Our starting design was a 118-residue nanobody, seated against helices and strands of the small ribosomal subunit protein bS16.

Here is the target: MAVKIRLKRMGAKKSPFYRIVVADSRSPRDGRFIETVGTYNPVAKPAEVKIDEELALKWLQTGAKPSDTVRNLFSSQGIMEKFHNAKQGK

And here is the nanobody: QVQLQESGGGLVQAGGSLRLSCAASGYPVEDYINGWYRQAPGKEREFVAAIFPGGLIFYADSVKGRFTISRDNAKNTVYLQMNSLKPEDTAVYYCAAIDIDDDDYDYWGQGTQVTVSS

A model of the two together, with the target as the first chain:
Amino acid sequence: MAVKIRLKRMGAKKSPFYRIVVADSRSPRDGRFIETVGTYNPVAKPAEVKIDEELALKWLQTGAKPSDTVRNLFSSQGIMEKFHNAKQGK
Amino acid sequence: QVQLQESGGGLVQAGGSLRLSCAASGYPVEDYINGWYRQAPGKEREFVAAIFPGGLIFYADSVKGRFTISRDNAKNTVYLQMNSLKPEDTAVYYCAAIDIDDDDYDYWGQGTQVTVSS
Repeated sequence: MAVKIRLKRMGAKKSPFYRIVVADSRSPRDGRFIETVGTYNPVAKPAEVKIDEELALKWLQTGAKPSDTVRNLFSSQGIMEKFHNAKQGK
Repeated sequence: QVQLQESGGGLVQAGGSLRLSCAASGYPVEDYINGWYRQAPGKEREFVAAIFPGGLIFYADSVKGRFTISRDNAKNTVYLQMNSLKPEDTAVYYCAAIDIDDDDYDYWGQGTQVTVSS
């Protein structure tokens, strides 16, 4: 199963809100996603990133491919470093 | 129609500085993720820096502390200030804009060459 982790905009342009979602790459773009692993609220002060780290790591470990934008958010939260360290060591 | 135009590249000695500009038209820069990528000969394009709606900023580890991304919403322009340049920074630098709804690279500039001599 080819699985991607991507951003999905949910708010209006003036008040954007984003979810970080896991989706099957074979599904239609506007169709179902498997689950939400986090959010990004750019209009919060300061801008707010919330990620379920355990869930994000689980999907990464199963081979899910994050977009560049999601990879940046994950890296800011230390998730990509933890994922990389887990693959190299036990 | 979204268009991006880079400028500010050139030849510089190691330790020097350059400022790249990316003039955008067709979209407000504050509504998109704007980023800089670079590609050295024989290598894949790599991420350099990004600025998100709401102002979050990200850098590749190789440029942290040396490069600064910024934007000027009034001029609809994104910048990359590059300090303490090294020969390994030599590459074609591209600016890009990503509409998060697609979460894909929708728009790219033509690229500007940066060459750092030792």

All structures and binding effects were computed from modelled interfaces, not measured. Numbering runs sequentially along each chain, without an antibody scheme.

From the binder's CDR2, F52, P53 and L56 gathered around target Y40, while F58 lay along a target helix. CDR1's I33 touched target T69, and framework Y37 hydrogen-bonded to target D68. In CDR3, I100 rested on target L7 and Y18, and three aspartates reached target R6, R9 and R29. Each variant was built on the best design so far, the parent.

The binder was first changed by F58L/Y105K, and what followed was a predicted impairment of binding. F58 had lain against target N72, L73 and S76, whereas Y105 had no steady partner. The variant could not be placed reliably, so we can only infer that leucine covered the helix less well.

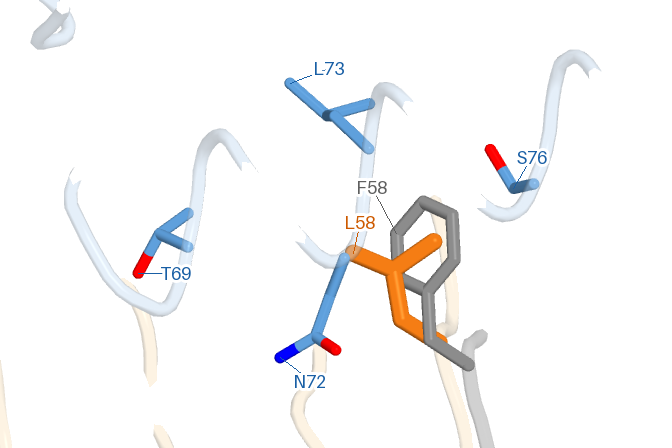
F58L beside target T69, N72, L73 and S76, with the old side chain gray, the new one orange and target residues blue. Only one of the repeated predictions is pictured each time, with dashes for its possible hydrogen bonds; only those that persist from model to model count as bonds in the text.

Following G54L/D101L, the nanobody was predicted to bind more weakly. G54 had only grazed the target, but D101 had formed a salt bridge with target R9, which leucine cannot do. That loss may have mattered, although no dependable pose emerged.

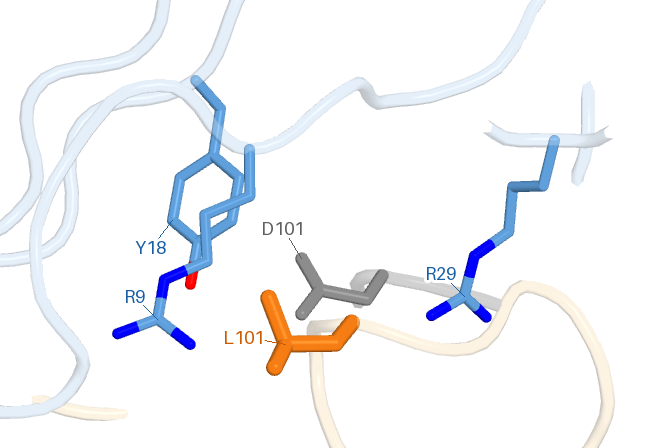
D101L with target R9, Y18 and R29.

It seemed from the modelling that F52L/G54W, placed in the parent, was unfavorable to binding. F52 had nestled against target Y40, T69 and L73. The new contacts were uncertain, but a bulky tryptophan in place of glycine may have disturbed this part of CDR2.

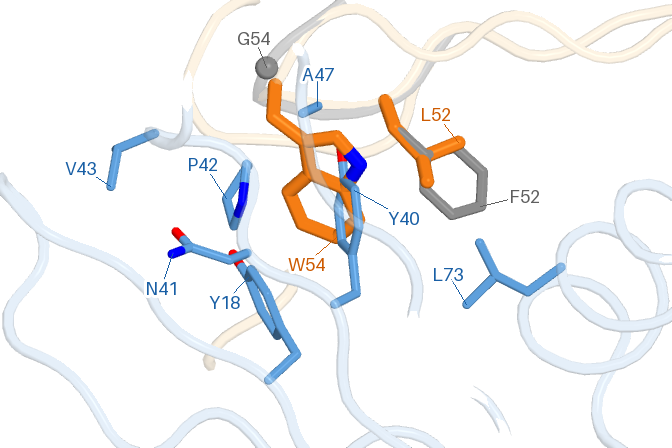
F52L/G54W laid onto the parent's pose, near target Y40, P42, A47 and L73.

When binding was computed for F58W/D101E, the result was a loss relative to the parent. Both mutations preserved chemistry while adding size, one against the target helix and one at target R9. Fit may therefore have mattered, though the variant's position was unresolved.

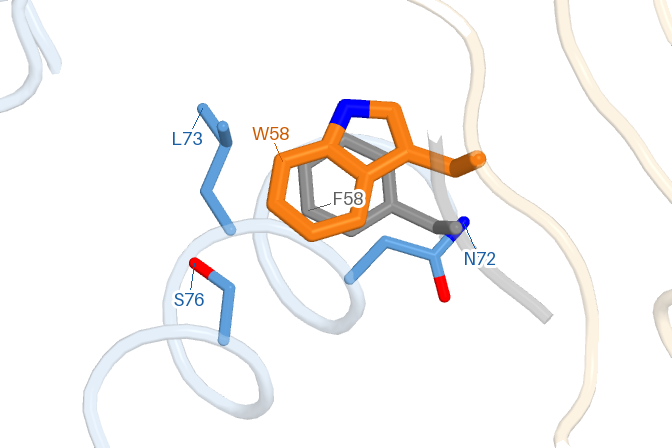
F58W beside target N72, L73 and S76.

Changing the binder by G54L/I100F impaired predicted binding. I100 had rested on target L7 and Y18, where a rigid ring might fit less easily. With no trustworthy pose, however, the leucine at 54 was an equally reasonable suspect.

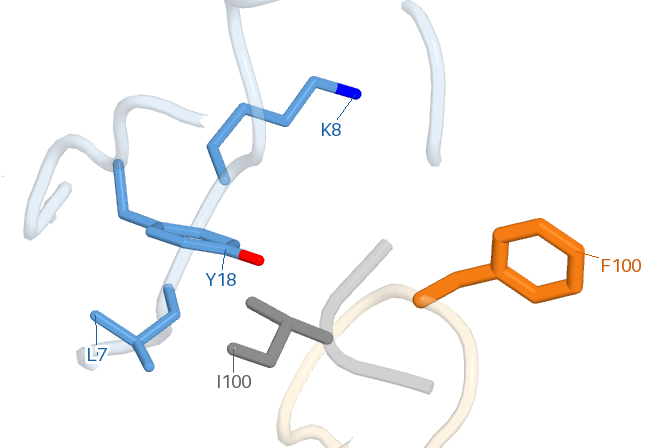
I100F laid onto the parent's pose, with target L7, K8 and Y18.

After G54S/D102R, the nanobody was expected to hold the target less tightly. D102 had made a salt bridge with target R29, so arginine could have turned attraction into repulsion. The modelled complex was too uncertain to confirm that.

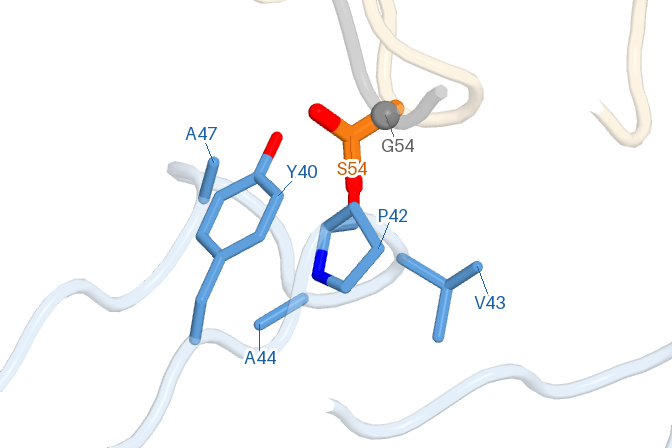
G54S near target Y40, P42, V43, A44 and A47.

In the parent, D103E/Y105K appeared to work against predicted binding. D103 had hydrogen-bonded to target S67, T69 and the backbone of L7, and no clear arrangement emerged for the variant. Glutamate kept the charge, while lysine added a positive one to a loop facing target arginines, a possible cost.

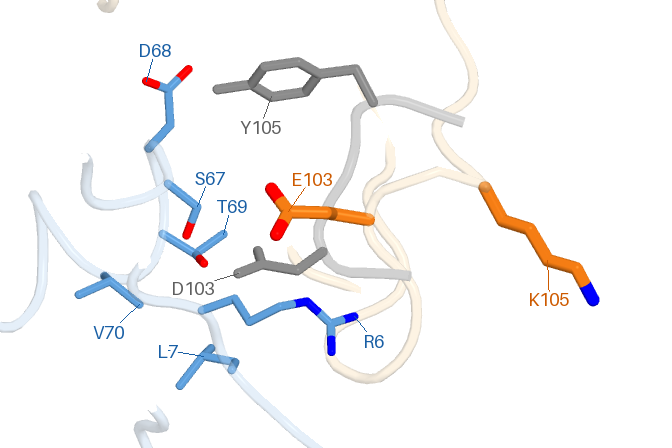
D103E/Y105K laid onto the parent's pose, with target R6, L7, S67 and T69.

For F52W/Y105L, the binding prediction came out below the parent's. Tryptophan may have been too large for the place F52 occupied among target Y40, T69 and L73. But the variant had no settled pose, and losing Y105 could have mattered indirectly.

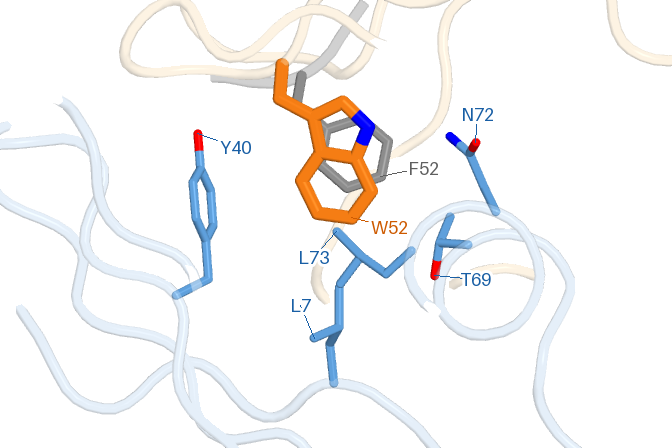
F52W among target L7, Y40, T69, N72 and L73.

The binder next received G54Q/I98V, and computed binding suffered. G54 had just brushed target Y40, P42 and A47, and I98 target T69. Such light contacts did not explain the loss, and the new ones were undetermined. Glycine permits backbone shapes that other residues resist, and perhaps the loop needed one.

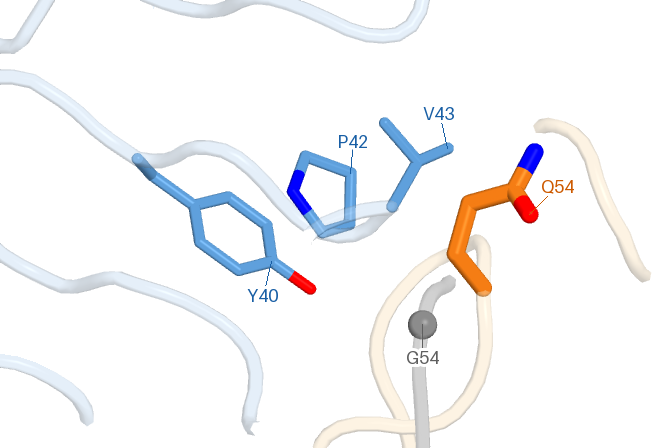
G54Q near target Y40, P42 and V43.

Following I33M/I100V, modelled binding was weaker. Methionine put a more flexible chain where I33 had met target T69, and valine shortened the reach toward target L7 and Y18. Either could have loosened the packing, but the variant could not be positioned with confidence.

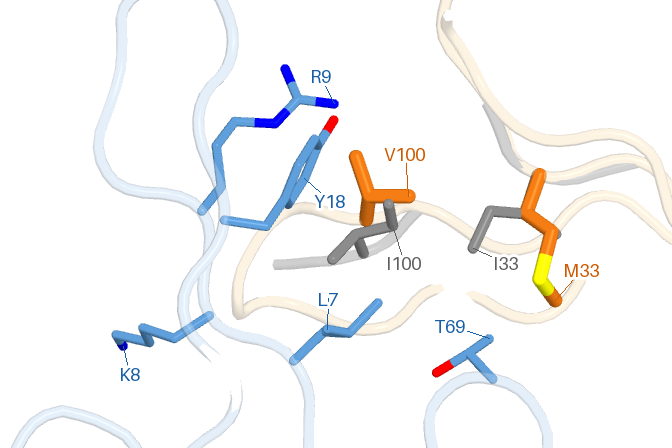
I33M/I100V laid onto the parent's pose, with target L7, Y18 and T69.

G54S/F58Y, too, seemed unfavorable to binding in the calculations. Tyrosine added a hydroxyl to the ring that had lain on target N72, L73 and S76, and burying a hydroxyl without a partner is costly. No reliable structure tested that idea, and the glycine had again been replaced.

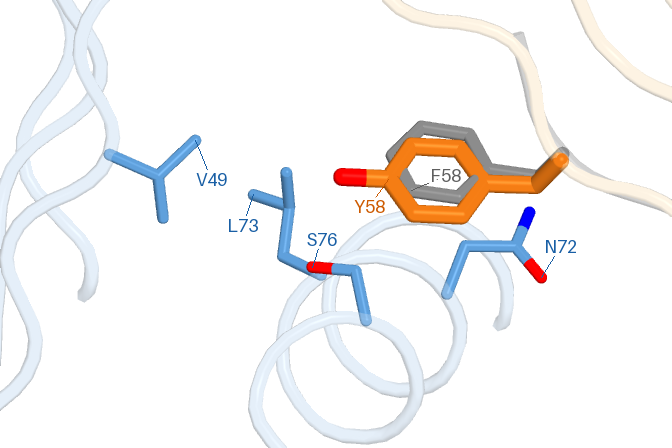
F58Y laid onto the parent's pose, with target V49, N72, L73 and S76.

Binding was examined for F52T/L56Y/F58L/Y105F, and the result was a predicted loss. Three side chains that had covered target Y40 and the helix around L73 changed together, plausibly disrupting a shared hydrophobic patch. The variant's placement was unclear, and the starting design remained the parent.

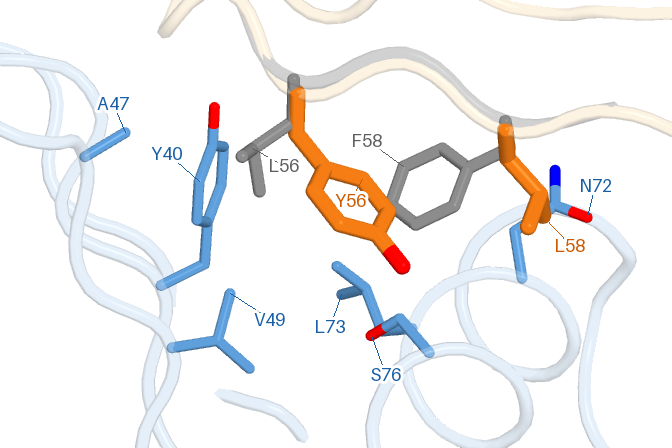
L56Y/F58L laid onto the parent's pose, near target Y40, A47, N72 and L73.

The binder was changed by I100L/D103E, and what followed was a large predicted enhancement. Curiously, both positions lost contacts. L100 had no steady hold on target L7 or Y18, and E103 merely skimmed target R6, without the aspartate's hydrogen bonds. Elsewhere, binder Y32, I33 and Y37 gained packing on target R9, Y18 and D68, respectively. The benefit may have come from that resettling, since the local contacts did not explain it. Neither mutation was tested alone, and both were carried into the new parent.

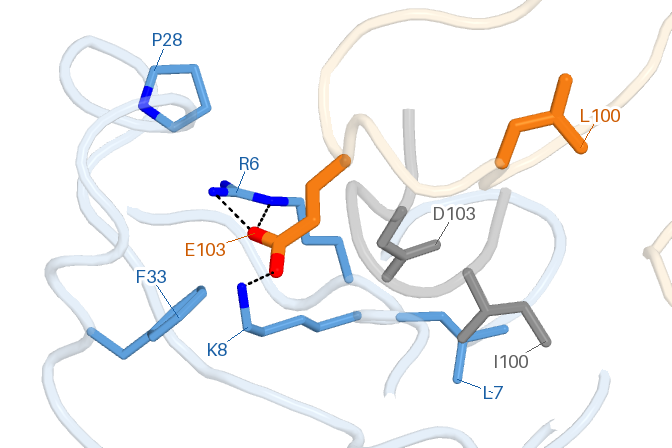
I100L/D103E with the old binder laid onto the new pose, near target R6, L7, K8, P28 and F33.

Following I33Y/F52M/G55D/D106Q, the nanobody was predicted to bind more strongly than that parent. I33 had touched target Y18 and T69; tyrosine lay against target D68 and T69 and hydrogen-bonded to N72, a plausible match for this polar stretch of helix. M52 kept target Y40, T69 and L73 but let go of L7. D55 had no steady contact, and Q106 only grazed target D68.

The pose also shifted. Binder L56 gained target A47, and L100 settled onto target L7 and Y18, while Y32 and Y37 lost their recent packing and binder D99 lost a hydrogen bond to target T69. No single mutation could take the credit, and all four went forward.

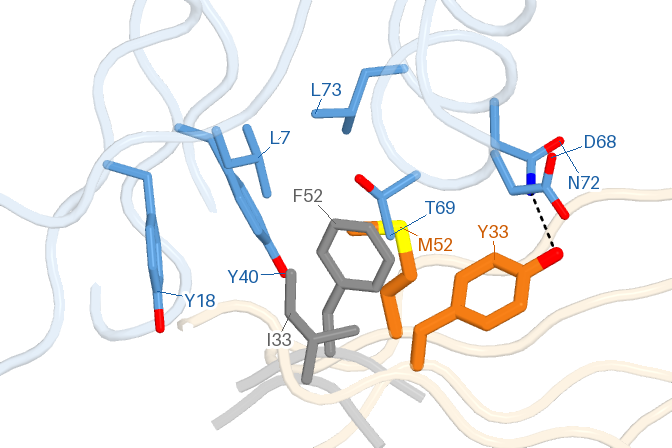
I33Y/F52M among target Y40, D68, T69, N72 and L73.

It seemed that Y33M/L56S, placed in this parent, was highly unfavorable to predicted binding. Methionine could not reproduce the tyrosine's hydrogen bond to target N72, and serine offered little of the surface L56 had pressed against target Y40 and A47. No convincing pose remained, perhaps because two supports went at once, and the parent was kept.

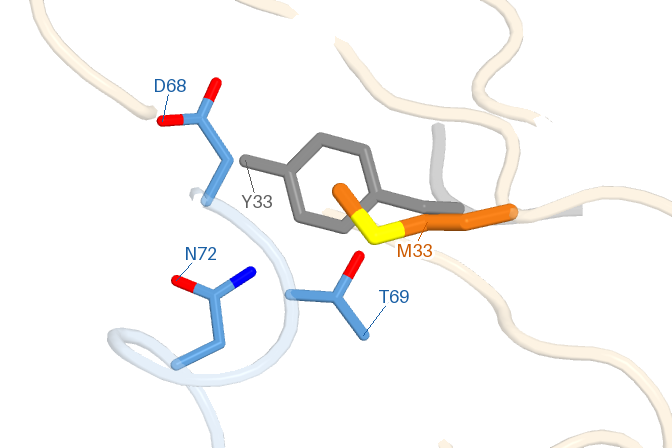
Y33M beside target D68, T69 and N72.

When binding was computed for M52I/D104S, the result was a gain over the parent. I52 retained target Y40 but gave up T69 and L73, and S104 lost the aspartate's salt bridge with target R29. Binder I98 meanwhile moved its packing from target T69 to D68. These contacts did not account for the gain, although the less flexible isoleucine may have steadied CDR2. Both mutations were kept.

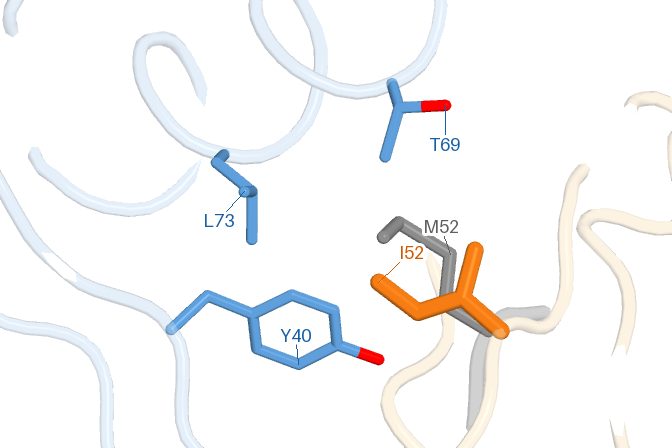
M52I beside target Y40, T69 and L73.

That made I33Y/F52I/G55D/I100L/D103E/D104S/D106Q the best design overall, with a confidently modelled interface and far better predicted binding than the start.

Here is its sequence: QVQLQESGGGLVQAGGSLRLSCAASGYPVEDYYNGWYRQAPGKEREFVAAIIPGDLIFYADSVKGRFTISRDNAKNTVYLQMNSLKPEDTAVYYCAAIDLDDESYQYWGQGTQVTVSS

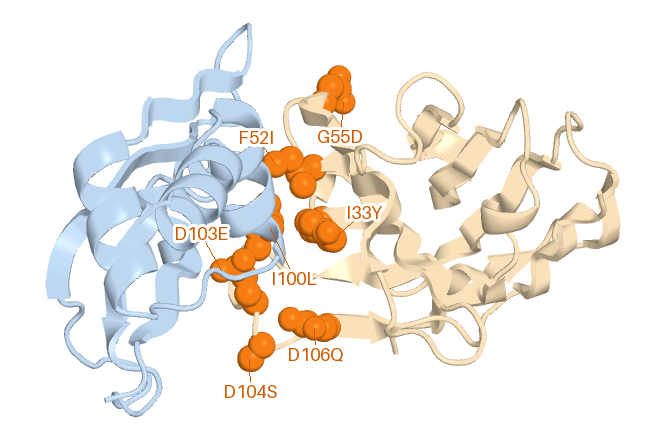
The whole final complex, with the target pale blue, the binder pale orange and side chains that differ from the start as orange spheres.

So what did the predictions favor against this target? Along the helix, they favored two binder aromatics: tyrosine at 33, packing on target D68 and T69 and hydrogen-bonding to N72, and phenylalanine at 58, covering target N72, L73 and S76. Framework Y37 and F47 supported them. Around target Y40, they favored hydrophobic side chains at binder 52 and 56, with no ring required at 52, and a backbone hydrogen bond from P53.

In CDR3, the favored combination had I98 against target D68, leucine at 100 against target L7, Y18 and T69, and aspartate at 101 paired with target R9. Glutamate at 103 ended up hydrogen-bonding to the same partners as the original aspartate: target S67, T69 and the backbone of L7. The salt bridge from binder 104 was dispensable.

Because mutations always came in groups, the warnings are tentative. Predicted binding fell in every variant that replaced binder G54, L56, F58, D101 or Y105, put methionine at 33, or reversed the charge at 102. The predictions favored avoiding those changes and keeping a hydrophobic CDR2 patch, with an acidic CDR3 facing the target's arginines.